Side-chain replacements in a minibinder for ErpA

The target was the iron-sulfur cluster insertion protein ErpA from Wigglesworthia glossinidia brevipalpis.

Target sequence: MENNKLFNLKLTDLAKNKIKNLLKEEKNKNKKFRIYISGGGCNGFQYNFILDEKINKEDHLILFLDVEIVIDSISLQYLIGGVVDYKEELLESCFFVINPNAKTTCSCGTSFSI

Starting binder sequence: GPAEIIALIQQLQQIFDQINQIYIDLLLNGGLSDDEKEDLKDFYRAIQDFFNEIIEILQEELEEELEAEEHHQ

Predicted structure:
């Protein structure tokens, strides 16, 4: 479990290793792992996980040893105190967030409400 | 006491937020070469690691002071 205390955000070893492998396989070495919040999840909000080469003015670059995560300042407010994790199953694999500030989450952990 | 430690942690977080914004601005507008961007990233990483080390020490001190207050209450 990697812990960035400056941003109060944690990254499990499973998630860290998966991010490293995704970036290693990526042809475009300028791409970074981005987490952002959007509306429209089953509980009103949804976490999204993409590879993105663009850096925007309001981004934060958060380090977990040899892994870098990009999160915009609005999305970061909904991630503070949380844990970014990864599960790999035969039928599906996904990143998800364990968020202690969420009142409800769906079973996969990708949507939440406050 | 605990209130002063909490304030110090918050001040360090605010200072680092400014450091992050300077880093992003240099990446976007600094006209840096690929080698210069890599050097800047190494420097940014070192600063973030240093701030994390300081905050860890402060959080440990905070826990000790809160524990001491609980035993005196």
């Amino acid at each position: 479990m990697e812990n960035n205390k400056l941003f109060n955000l944690k990254l499990t070893d499973l998630a860290k290793n998966k991010i490293k492998n995704l970036l290693k396989e990526e042809k475009n070495k300028n791409k970074k792992f981005r987490i952002y919040i959007s509306g429209g999840g089953c509980n009103g909000f949804q976490y999204n996980f993409i590879l993105d080469e663009k850096i925007n003015k309001e981004d934060h670059l958060i380090l977990f040893l040899d892994v870098e995560i990009v999160i915009d300042s609005i999305s970061l407010q909904y991630l503070i105190g949380g844990v970014v994790d990864y599960k790999e199953e035969l039928l599906e694999s996904c990143f998800f967030v364990i968020n202690p500030n969420a009142k409800t989450t769906c079973s996969c952990g990708t949507s939440f409400s406050i | 006491g605990p209130a002063e430690i909490i304030a110090l942690i918050q001040q360090l977080q605010q200072i680092f937020d400014q450091i992050n914004q300077i880093y992003i601005d240099l990446l976007l507008n600094g006209g840096l070469s690929d080698d210069e961007k890599e050097d800047l990233k190494d420097f940014y990483r070192a600063i973030q690691d240093f701030f994390n080390e300081i905050i860890e020490i402060l959080q440990e001190e905070l826990e000790e002071e809160l524990e001491a207050e609980e035993h005196h209450q």

All structures were computer models, and the effects on binding were predicted from them, not measured.

The first step combined p.Asn20Asp, p.Gln21Lys and p.Ile24Val in the binder's first helix. Asn20 had hydrogen-bonded to the backbone of target Asp59 and Leu61 and rested against His60. Gln21 had only grazed ErpA, while Ile24 had contacted target Ile55, Lys57, Asp59 and Leu61. The combination was predicted to be severely damaging. No reliable binding arrangement emerged, and no single replacement could be blamed.

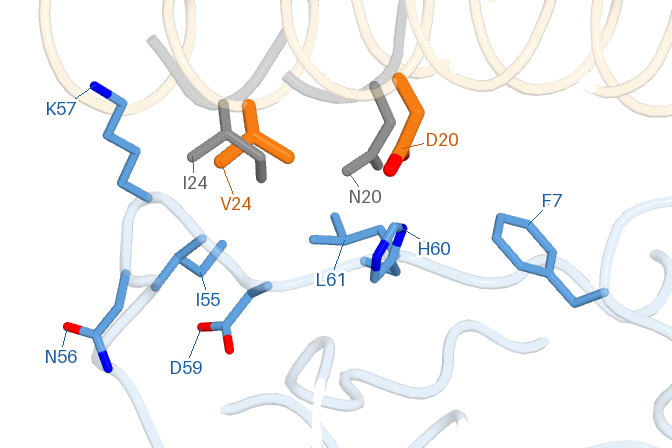
Binder p.Ile24Val and p.Asn20Asp are shown near target Lys57, Asp59, His60 and Leu61, with old side chains gray, new ones orange and target residues blue. These views use one predicted model apiece and draw its polar contacts as dashes; the text follows the consensus of the predictions, so the two can differ.

Next came p.Gln13Ile, p.Phe16Val and p.Gln48His. Binder Gln13 had hydrogen-bonded to the backbone of target Leu6, and Phe16 had covered target Leu6 and Phe7. Gln48, in the second helix, had hydrogen-bonded to target Asn4 and the backbone of Leu61 and Leu63. Predicted binding was greatly impaired. The binder could not be placed with confidence, perhaps because nonpolar cover and backbone bonds were disturbed together.

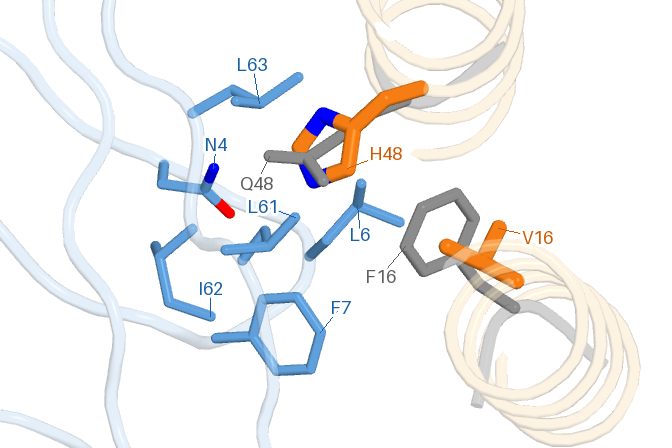
Binder p.Gln48His and p.Phe16Val appear with target Asn4, Leu6, Phe7, Leu61 and Leu63.

The replacement p.Asn20Val changed only the binder amide that bonded to the backbone of target Asp59 and Leu61. It was predicted to impair binding severely. Again the model gave no dependable complex. Valine's branched side chain cannot form hydrogen bonds, which suggested that this position needed a polar group.

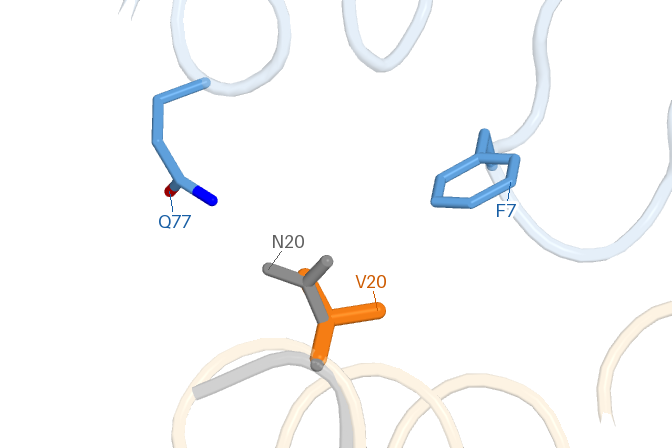
Binder p.Asn20Val is shown with target Phe7 and Gln77, with the old binder laid onto the new pose.

Another step joined p.Asn20Tyr, p.Ile24Tyr and p.Asn52His. Binder Asn20 and Ile24 had met the target around Asp59, while Asn52 had hydrogen-bonded to target Asn4 and the backbone of Lys5 and Leu6. The set was predicted to be highly damaging, and the starting design remained the current lead. New contacts could not be assigned, although the bulky rings may have crowded closely fitting sites.

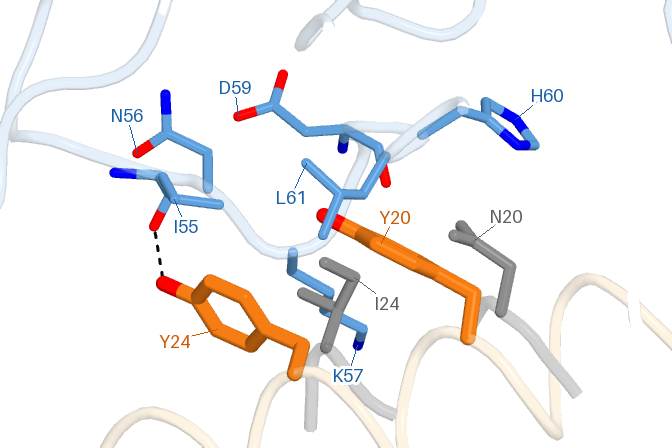
Binder p.Asn20Tyr and p.Ile24Tyr appear with target Ile55, Lys57, Asp59 and His60.

In the second helix, p.Arg45Phe replaced an arginine that lay against target Leu63 and hydrogen-bonded to the backbone of Leu65. This was predicted to improve binding, and the variant became the current lead. Phe45 contacted target Leu61, Leu63 and Glu68. Covering the leucines with a nonpolar ring probably outweighed the lost hydrogen bonds, which included that from binder Asp17 to target His60.

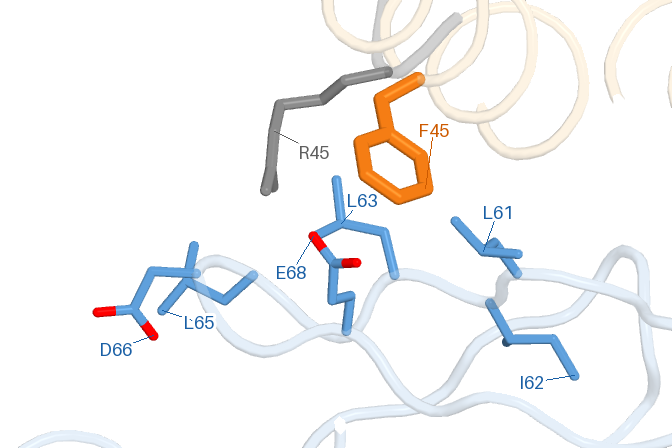
Binder p.Arg45Phe is shown with target Leu61, Leu63, Leu65 and Glu68.

With p.Phe45His, the ring over target Leu61, Leu63 and Glu68 became smaller and more polar. The change was predicted to be damaging. His45 still touched target Leu63 and hydrogen-bonded to Glu68, but it left Leu61, and binder Lys41 lost its salt bridge to target Glu68. The patch seemed to favor nonpolar coverage over a new hydrogen bond.

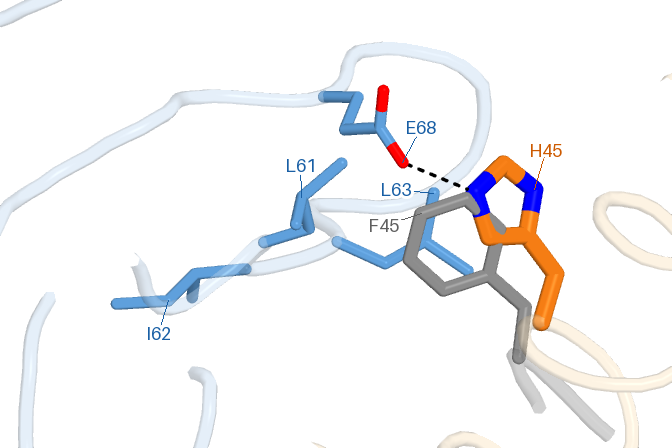
Binder p.Phe45His appears with target Leu61, Leu63 and Glu68.

The following step made p.Asp17Ser, p.Leu28Gln and p.Phe45Ser. Asp17 had brushed target His60, Leu28 had contacted target Ile55 and Lys57, and Phe45 had covered the target's leucine patch. Together the replacements were predicted to impair binding. Ser17 stayed marginal, Gln28 hydrogen-bonded to the backbone of target Ile55, and Ser45 scarcely reached ErpA. Losing the ring was a plausible cause, though not one this step isolated.

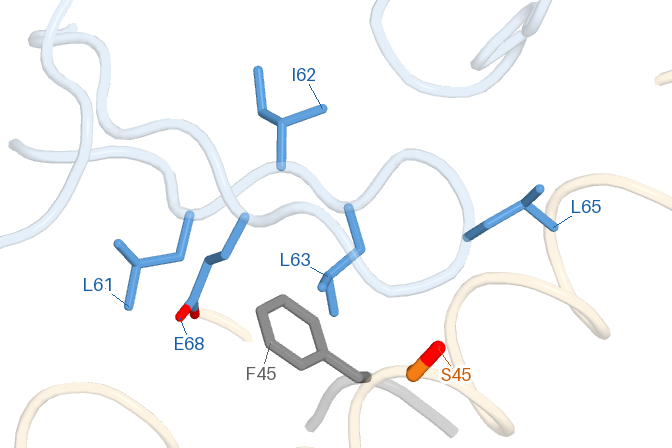
Binder p.Phe45Ser is shown with target Leu61, Leu63, Leu65 and Glu68.

The replacement p.Ile55Gln altered the binder's own Ile55, a second-helix residue resting on target Lys5 and Leu6. It was predicted to be slightly damaging. Gln55 kept only the contact with target Lys5. Reduced cover of target Leu6 may have cost more than was gained from a new salt bridge between binder Glu56 and target Lys5.

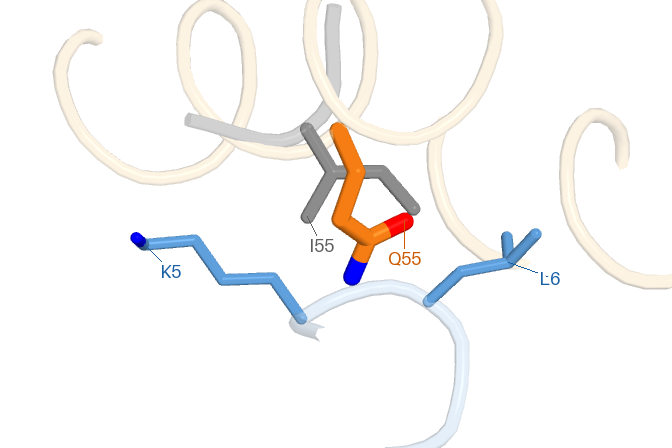
Binder p.Ile55Gln appears with target Lys5 and Leu6.

Back in the first helix, p.Leu28Met lengthened the side chain touching target Ile55 and Lys57. Binding was predicted to be impaired. Met28 lay against target Asn56 and Lys57 instead. Branched leucine probably suited this loop better because it engaged the target's nonpolar Ile55.

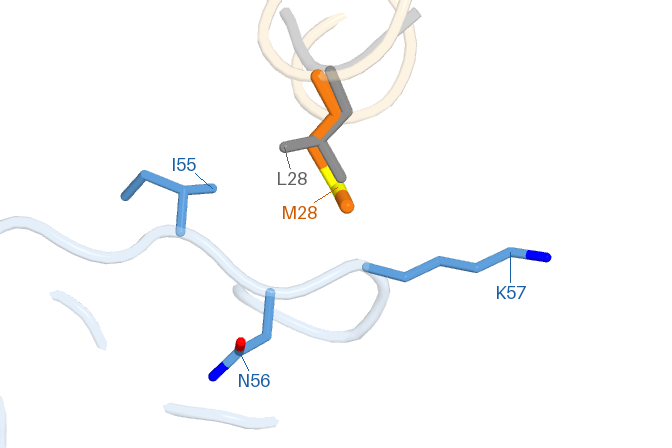
Binder p.Leu28Met is shown with target Ile55, Asn56 and Lys57.

Then p.Asp49Val removed a second-helix charge that had only skimmed target Leu63. The replacement was predicted to be tolerated without benefit, and it was not kept. Val49 made equally little contact, suggesting that the position was too peripheral for added hydrophobicity to matter.

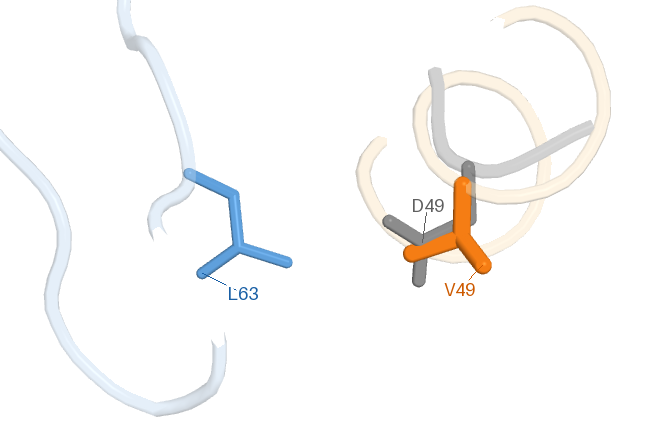
Binder p.Asp49Val appears with target Leu63.

In p.Gln13Phe, a ring replaced the binder glutamine that touched target Leu6 and hydrogen-bonded to its backbone. This was predicted to be damaging. Phe13 still touched target Leu6 without the bond, and binder Ile24 lost contact with target Asp59. The bulky ring may have shifted the first helix, so the missing bond was not necessarily the cause.

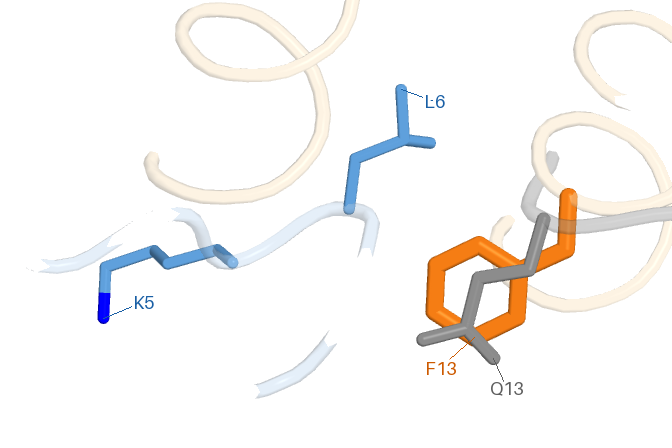
Binder p.Gln13Phe is shown with target Lys5 and Leu6.

On its own, p.Ile24Val shortened a side chain that contacted target Lys57 and Asp59 in the current lead. It was predicted to impair binding, though with some doubt. Val24 reached target Lys57 but no longer Asp59, consistent with a looser fit against that surface.

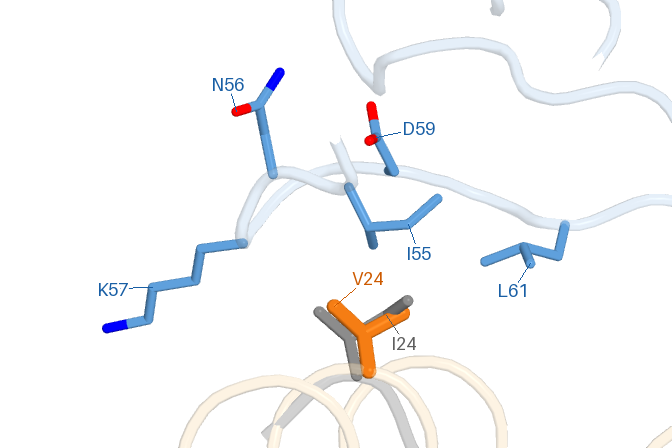
Binder p.Ile24Val appears with target Ile55, Lys57, Asp59 and Leu61.

The next step combined p.Ile24Val with p.Ile22Val and p.Gln59Glu. Ile24 had met target Lys57 and Asp59, Ile22 had no lasting target contact, and binder Gln59 in the second helix had hydrogen-bonded to target Lys5. The set was predicted to be neutral, leaving the current lead unchanged. Val24 again lost target Asp59, while Glu59 formed a salt bridge with target Lys5. That charge pair may have offset the shorter side chain.

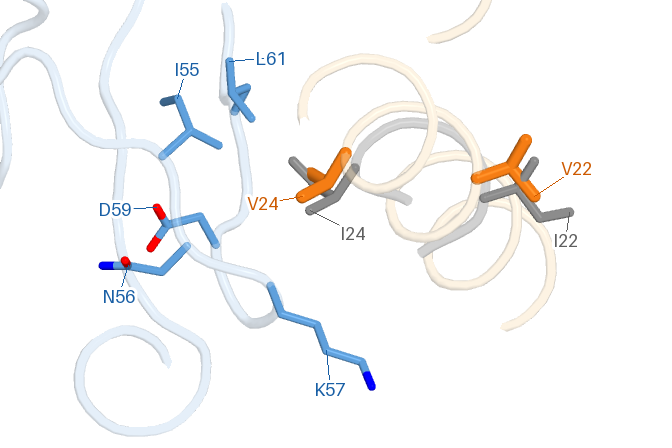
Binder p.Ile24Val and p.Ile22Val are shown with target Ile55, Lys57 and Asp59.

The replacements p.Leu28Ile, p.Phe45Met and p.Asn52Gln were made together. Leu28 had touched target Ile55 and Lys57, Phe45 had covered the leucine patch, and Asn52 had bonded to target Asn4 and the backbone of Lys5 and Leu6. A large impairment of binding was predicted. Ile28 traded target Ile55 for Asn56, Met45 kept the ring's partners, and Gln52 lost the hydrogen bonds to target Asn4 and Leu6. The longer amide may have fitted poorly, but its share of the damage could not be separated.

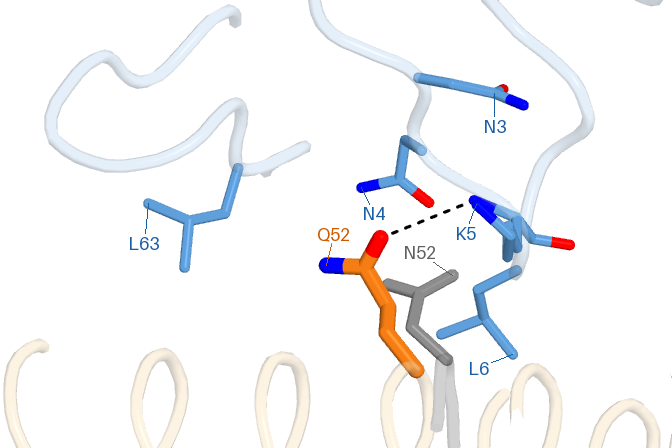
Binder p.Asn52Gln appears with target Asn4, Lys5 and Leu6.

A further step brought together p.Gln13Ile, p.Gln59Glu and p.Glu70Ala. Binder Gln13 had bonded to the backbone of target Leu6 and Gln59 to target Lys5, whereas Glu70 had no regular partner on ErpA. The combination was predicted to be slightly advantageous and became the current lead. Ile13 hardly met target Leu6, so the glutamine's bond appeared dispensable, and Ala70 stayed off the interface. Glu59 lay along target Lys5 and formed a salt bridge with it, a possible but unproven source of the gain.

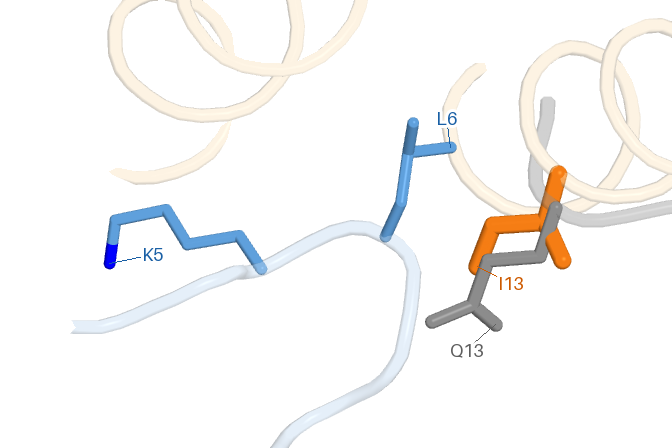
Binder p.Gln13Ile is shown with target Lys5 and Leu6.

With p.Tyr23Leu, the first helix gave up a ring that rested on target Leu61. Predicted binding was essentially unchanged, and tyrosine was retained. Leu23 made only glancing contact, but binder Lys41 now lay against target Leu61, perhaps compensating for the ring.

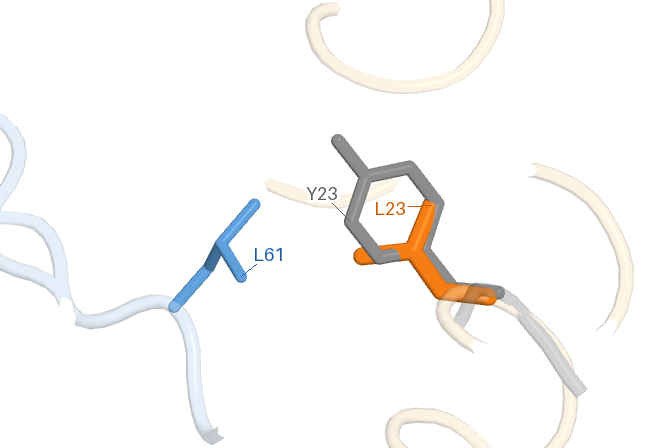
Binder p.Tyr23Leu appears with target Leu61.

The replacement p.Leu28Met was then made in the current lead, where Leu28 still contacted target Ile55 and Lys57. It was predicted to be mildly damaging. As before, methionine exchanged target Ile55 for Asn56, supporting the inference that leucine fitted this loop better.

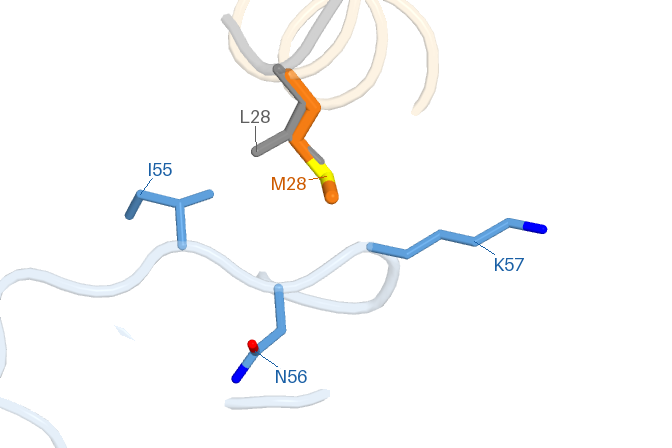
Binder p.Leu28Met is shown with target Ile55, Asn56 and Lys57.

In p.Asn20Ser, a small hydroxyl-bearing residue replaced the asparagine that bonded to the backbone of target Asp59 and leaned on His60. This was predicted to improve binding slightly and was kept. Ser20 hydrogen-bonded to target His60. Unlike valine, serine offered a compact hydrogen-bonding group, and it did so without aspartate's charge or tyrosine's bulk, which probably suited the site.

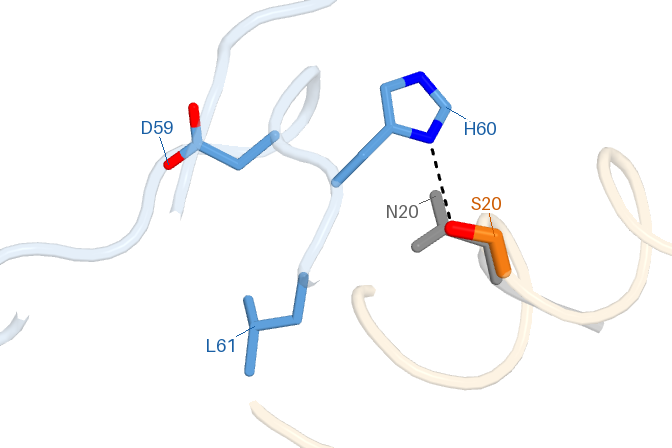
Binder p.Asn20Ser appears with target Asp59, His60 and Leu61.

The best design overall carried p.Gln13Ile, p.Asn20Ser, p.Arg45Phe, p.Gln59Glu and p.Glu70Ala. Together they were predicted to improve binding greatly over the starting design, and the interface was modelled with confidence.

Final binder sequence: GPAEIIALIQQLIQIFDQISQIYIDLLLNGGLSDDEKEDLKDFYFAIQDFFNEIIEILEEELEEELEAEAHHQ

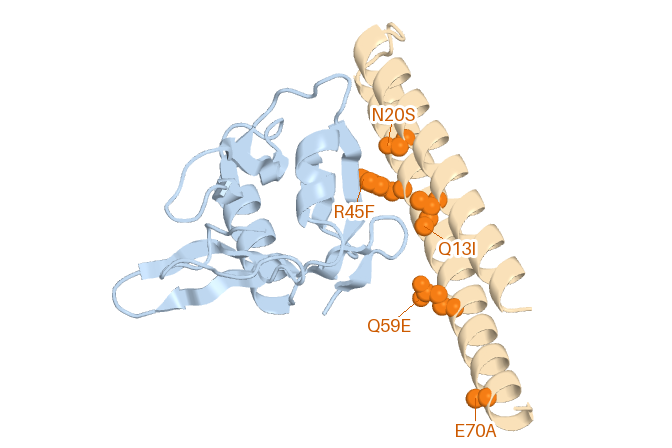
The whole final complex is shown with the target pale blue, the binder pale orange and the side chains that differ from the start as orange spheres.

The predictions favored a binder that covered ErpA's leucines with nonpolar side chains. Binder Phe45 over target Leu61 and Leu63 gave the clearest single gain, with Tyr44 and the more replaceable Tyr23 also meeting target Leu61. Binder Phe16, Phe51 and Ile55 surrounded target Leu6, while Ile24 and Leu28 fitted the target loop around Lys57.

Among polar groups, the predictions favored a small, uncharged hydrogen-bonding residue at binder position 20. The best design also kept the amides Gln48 and Asn52, which bonded to target Asn4 and the target backbone, and placed an acidic residue at binder position 59 beside target Lys5, although these positions were changed only in combinations. The binder choices to avoid were valine at 20, phenylalanine at 13, methionine at 28, polar residues at 45 or 55, and probably valine alone at 24.